Biochemist: An arginine on a loop, beside a largely hydrophobic helical face, marks this site on phosphoribosylglycinamide formyltransferase 1.

The target sequence is: MRILSPEFIKKFKNRILNIHPSILPAFPGLDAQRQAIESGASHSGCTVHFVDEGVDTGPILVQETVKIKNDDTEETLSKRILAKEHKAYPEAVRLIAEKKISVVGRKVKILS

The starting nanobody, numbered sequentially along its chain, is: EVQLVESGGGLVQAGGSLRLSCVASGIDIGDELMAWYRQPPGNERDWVATIYKDVILYADSVKGRFTVSRDNAKNTLYLQMNSLEPEDTATYYCWDFPYDIWGQGTLVTVSS

How do they meet?

Structural biologist: Nothing here is measured; structures and binding effects are all computed. The binder's CDR3 meets that arginine, target R15, while its CDR2 lies along the target helix bearing Y89 and V93.

Biochemist: Could F97->Q with P98->E, both in CDR3, boost the binder's affinity?

Structural biologist: No, predicted binding falls sharply. Binder F97 rests against target R15, F50 and I96, with a backbone hydrogen bond to R15, while P98 grazes target F12 and R15. The candidate has no reliable placement. Losing a hydrophobic ring may matter, but either swap could contribute.

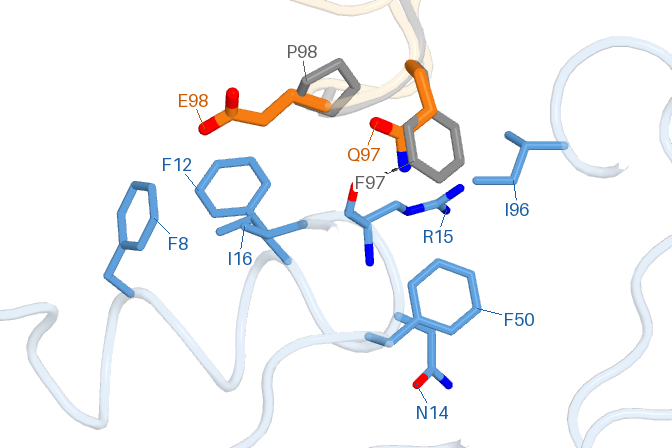
Binder F97->Q and P98->E near target F12, R15, F50 and I96, with old side chains gray, new ones orange and target residues blue. Throughout, dashed lines are the polar contacts of just the one model drawn; the text goes by what most predictions agree on, which may be fewer bonds.

Biochemist: What do Y52->D and D100->I do to the interaction?

Structural biologist: They are predicted to loosen it greatly. In CDR2, Y52 touches target L17, Y89 and V93 and hydrogen-bonds to Y89; in CDR3, D100 forms a salt bridge with target R15. Ring and salt bridge go together, and no dependable complex emerges.

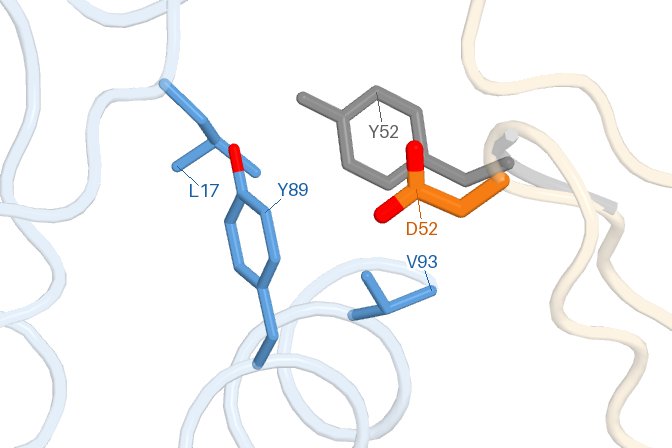
Binder Y52->D, overlaid on the earlier pose, near target L17, Y89 and V93.

Biochemist: Would G30->E with V55->W make the binder better?

Structural biologist: Probably, yes, and this candidate becomes the parent sequence. CDR1 position 30 makes no lasting contact either way. In CDR2, V55 touches target P90 and V93, whereas W55 spreads over H86, Y89 and P90. That coverage plausibly helps, though neither swap is isolated.

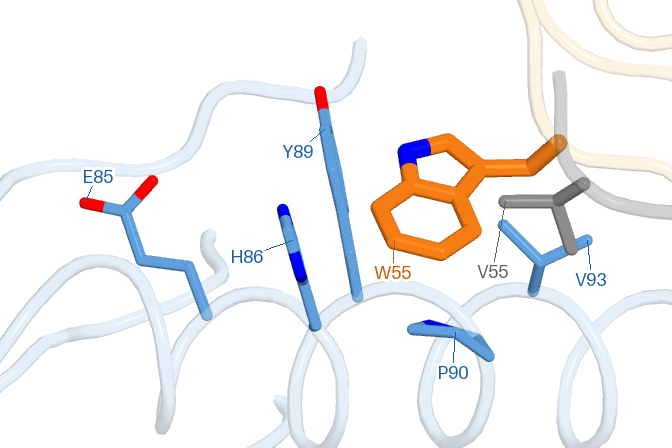
Binder V55->W beside target H86, Y89, P90 and V93.

Biochemist: Could Y99->N strengthen binding?

Structural biologist: No, modelled binding is far weaker. Y99 in CDR3 leans on target F12, and with asparagine the nanobody's position becomes uncertain. A small amide presumably cannot replace that aromatic contact.

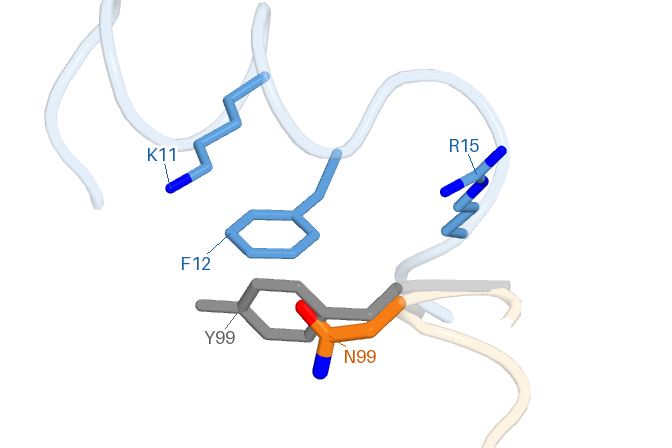
Binder Y99->N near target K11, F12 and R15.

Biochemist: Tell me what F97->Y does to the interaction.

Structural biologist: It loosens it severely in the prediction, leaving no trustworthy arrangement. Only a hydroxyl is added, so I infer that the space among target R15, F50 and I96 tolerates extra length or polarity poorly.

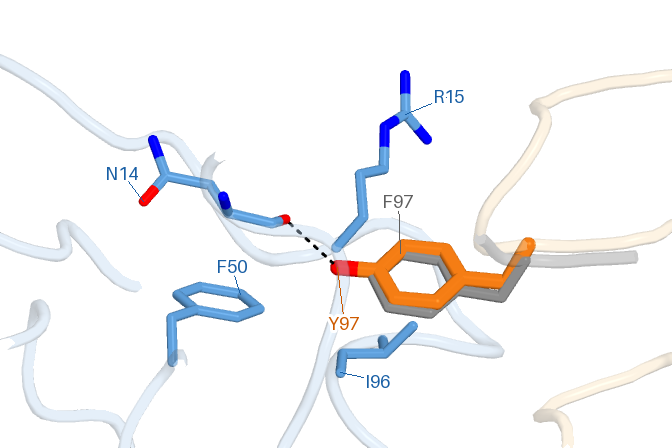
Binder F97->Y among target R15, F50 and I96.

Biochemist: Would W55->L with F97->W be an improvement?

Structural biologist: Probably not; it looks far worse. In the parent sequence, W55 covers target H86, Y89 and P90, and F97 sits against F50 and I96. The new contacts are unresolved. A bulkier ring might crowd position 97, but leucine's share is unknown.

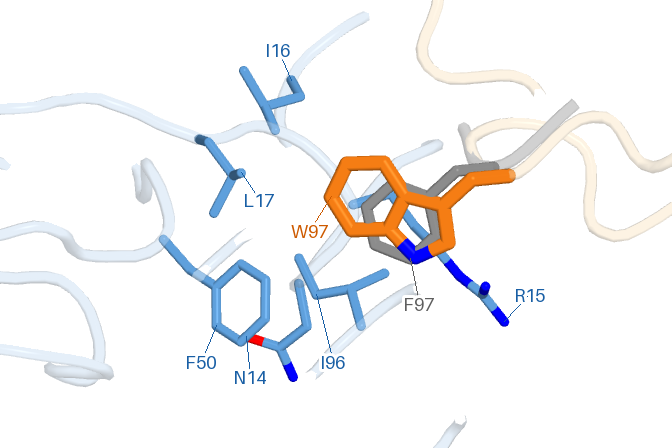
Binder F97->W near target R15, L17, F50 and I96.

Biochemist: Could P98->E alone raise affinity?

Structural biologist: No, it is expected to reduce it. Proline touches target F12; glutamate keeps that, reaches F8 and forms a salt bridge with target R2. However, binder W95 loses target I96 and K99, which may outweigh those gains.

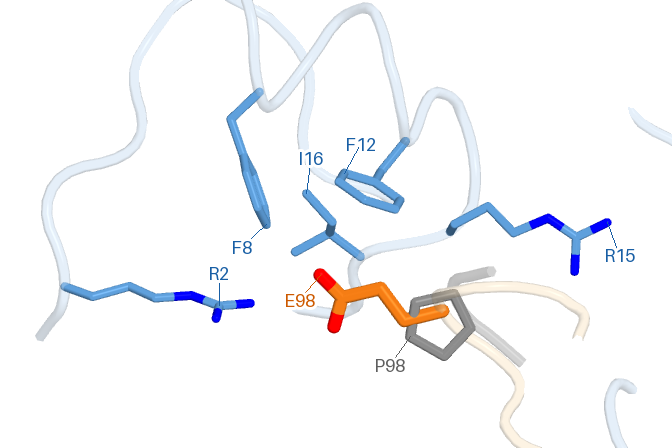
Binder P98->E near target R2, F8 and F12.

Biochemist: How do Y52->S and Y99->K affect the interaction?

Structural biologist: The computed interaction is much looser, with no credible docking. Serine is probably too short to replace Y52 against target L17, Y89 and V93, and lysine offers target F12 no ring. Their effects cannot be separated.

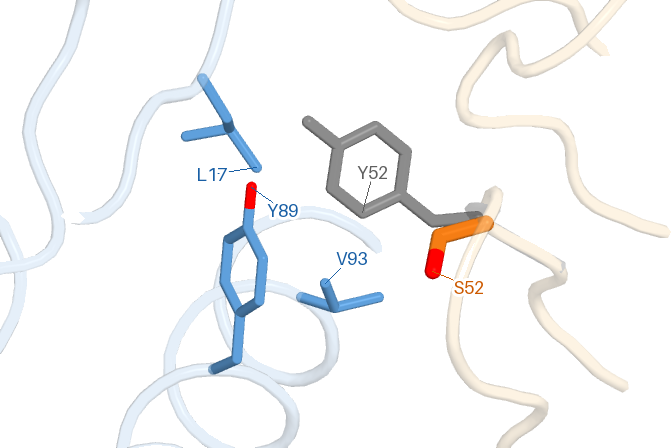
Binder Y52->S, overlaid on the earlier pose, beside target L17, Y89 and V93.

Biochemist: Would L57->V give a better binder?

Structural biologist: Probably not; it looks much worse. L57 in CDR2 lies across target P90, V93 and R94, while the valine candidate cannot be placed reliably. Both are hydrophobic, so leucine's reach or shape seems to matter.

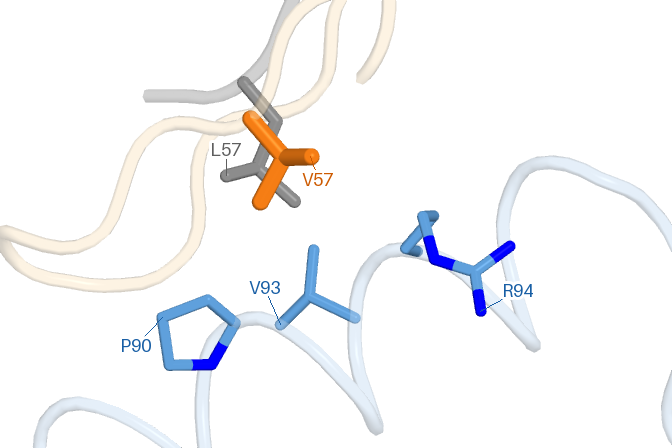
Binder L57->V beside target P90, V93 and R94.

Biochemist: Could Y99->P boost binding?

Structural biologist: No, predicted binding drops steeply, and the geometry is uncertain. Proline removes the aromatic partner of target F12 and constrains the backbone. Given asparagine's similar result, the missing tyrosine is the simpler explanation.

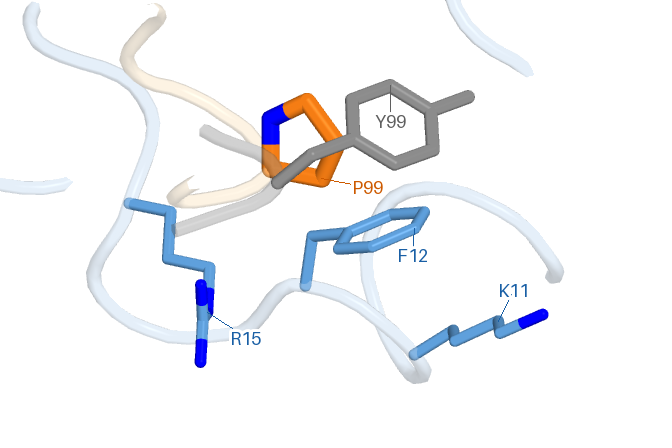
Binder Y99->P near target K11, F12 and R15.

Biochemist: What does P98->R do to the interaction?

Structural biologist: It tightens the modelled interaction and joins the parent sequence. Where proline touches target F12, arginine's long side chain lies against both F8 and F12. Glutamate also reaches F8 in its single swap, so arginine's advantage may be doing so without dislodging binder W95.

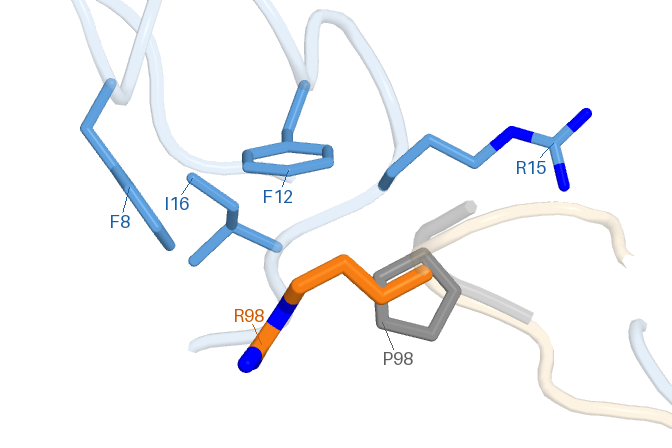
Binder P98->R beside target F8, F12 and R15.

Biochemist: Would F97->L with R98->F improve the binder?

Structural biologist: Probably not; this candidate looks far worse and has no convincing placement. It gives up both the ring against target R15, F50 and I96 and the arginine along F8 and F12. Hydrophobicity alone seems insufficient, though either swap could be responsible.

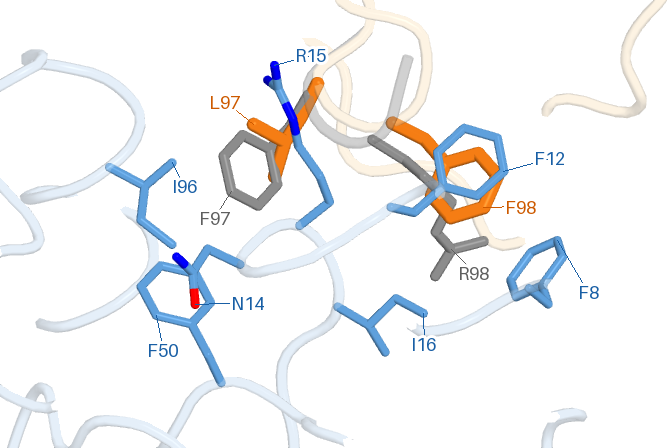
Binder F97->L and R98->F near target F8, F12, F50 and I96.

Biochemist: Could K53->L with R98->I increase affinity?

Structural biologist: No, expected affinity falls. In CDR2, L53 settles against target Y89, which lysine only brushes. I98 keeps target F12 and adds a backbone hydrogen bond to R15, and binder E32 gains a salt bridge with target R2. Losing target F8 may offset all this, but the contacts leave the cause open.

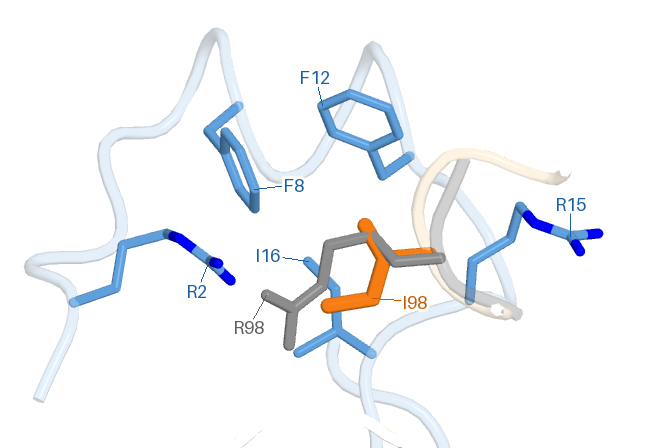
Binder R98->I near target R2, F8, F12 and R15.

Biochemist: Tell me what W55->I does to the interaction.

Structural biologist: It is predicted to tighten it, and I55 enters the parent sequence. Isoleucine keeps target Y89 and P90 and trades H86 for V93, although binder T50 loses its own contact with V93. It may suit this helix by combining valine's contacts with tryptophan's reach to Y89.

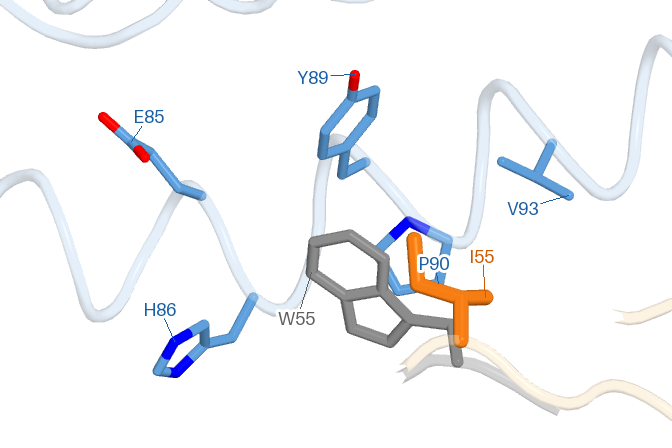
Binder W55->I beside target H86, Y89, P90 and V93.

Biochemist: Would D31->N with R98->E make it better?

Structural biologist: Probably not; it looks worse. CDR1 position 31 has no persistent contact before or after. E98 keeps target F12 and gains a backbone hydrogen bond to R15 but loses F8, while binder W102 loses target K99. I suspect glutamate, given its earlier result, without excluding N31.

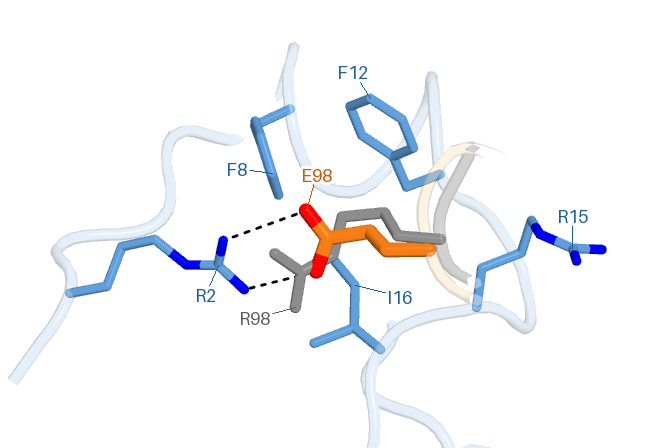
Binder R98->E near target F8, F12 and R15.

Biochemist: Could L33->R strengthen binding?

Structural biologist: No, computed binding is far weaker, with no well-defined complex. L33 in CDR1 nestles against target V93 and I96, a nonpolar patch that probably cannot accommodate a long, charged side chain.

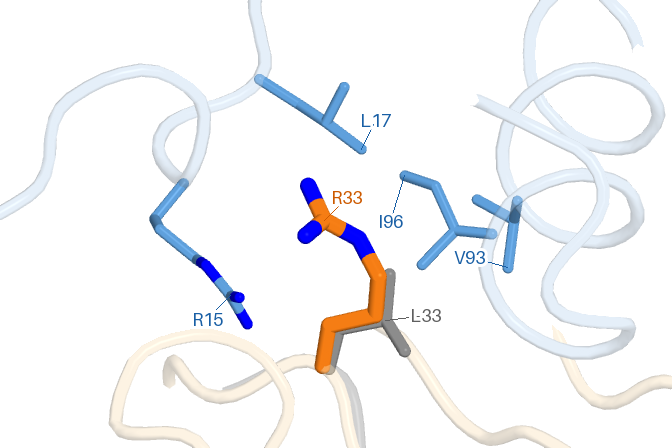
Binder L33->R, overlaid on the earlier pose, near target V93 and I96.

Biochemist: Which candidate comes out best overall?

Structural biologist: The one carrying G30->E, V55->I and P98->R, predicted to be far better than the start, with a confidently modelled interface.

Its sequence is: EVQLVESGGGLVQAGGSLRLSCVASGIDIEDELMAWYRQPPGNERDWVATIYKDIILYADSVKGRFTVSRDNAKNTLYLQMNSLEPEDTATYYCWDFRYDIWGQGTLVTVSS

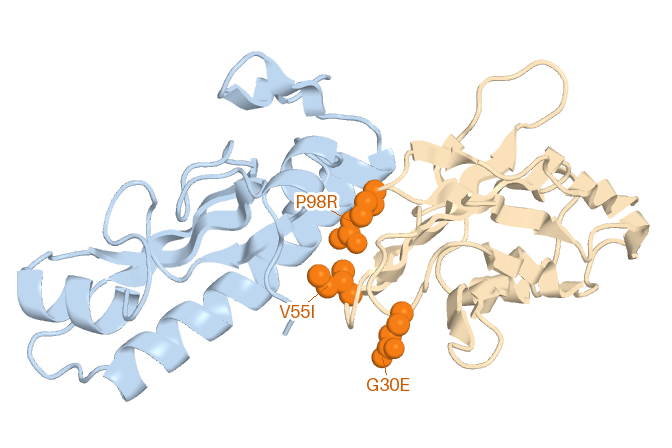
The final complex, with the target pale blue, the binder pale orange and side chains that differ from the start as orange spheres.

Biochemist: So what does this target want from a binder?

Structural biologist: The predictions favor closely fitted hydrophobic side chains along the target helix: leucine at binder positions 33 and 57, tyrosine at 52 and isoleucine at 55. In CDR3, they favor phenylalanine at 97 against target R15, F50 and I96, arginine at 98 along F8 and F12, and tyrosine at 99 on F12. Binder D100 pairs with target R15, though its contribution is never isolated. Binder Y37, W47, W95 and W102, never swapped, cover target I96 through K99.

They argue against adding a hydroxyl at binder position 97, shortening 57, removing the aromatic ring at 99, or placing arginine at 33 or glutamate at 98. Even a new salt bridge or hydrogen bond can accompany weaker predicted binding when packing is lost elsewhere.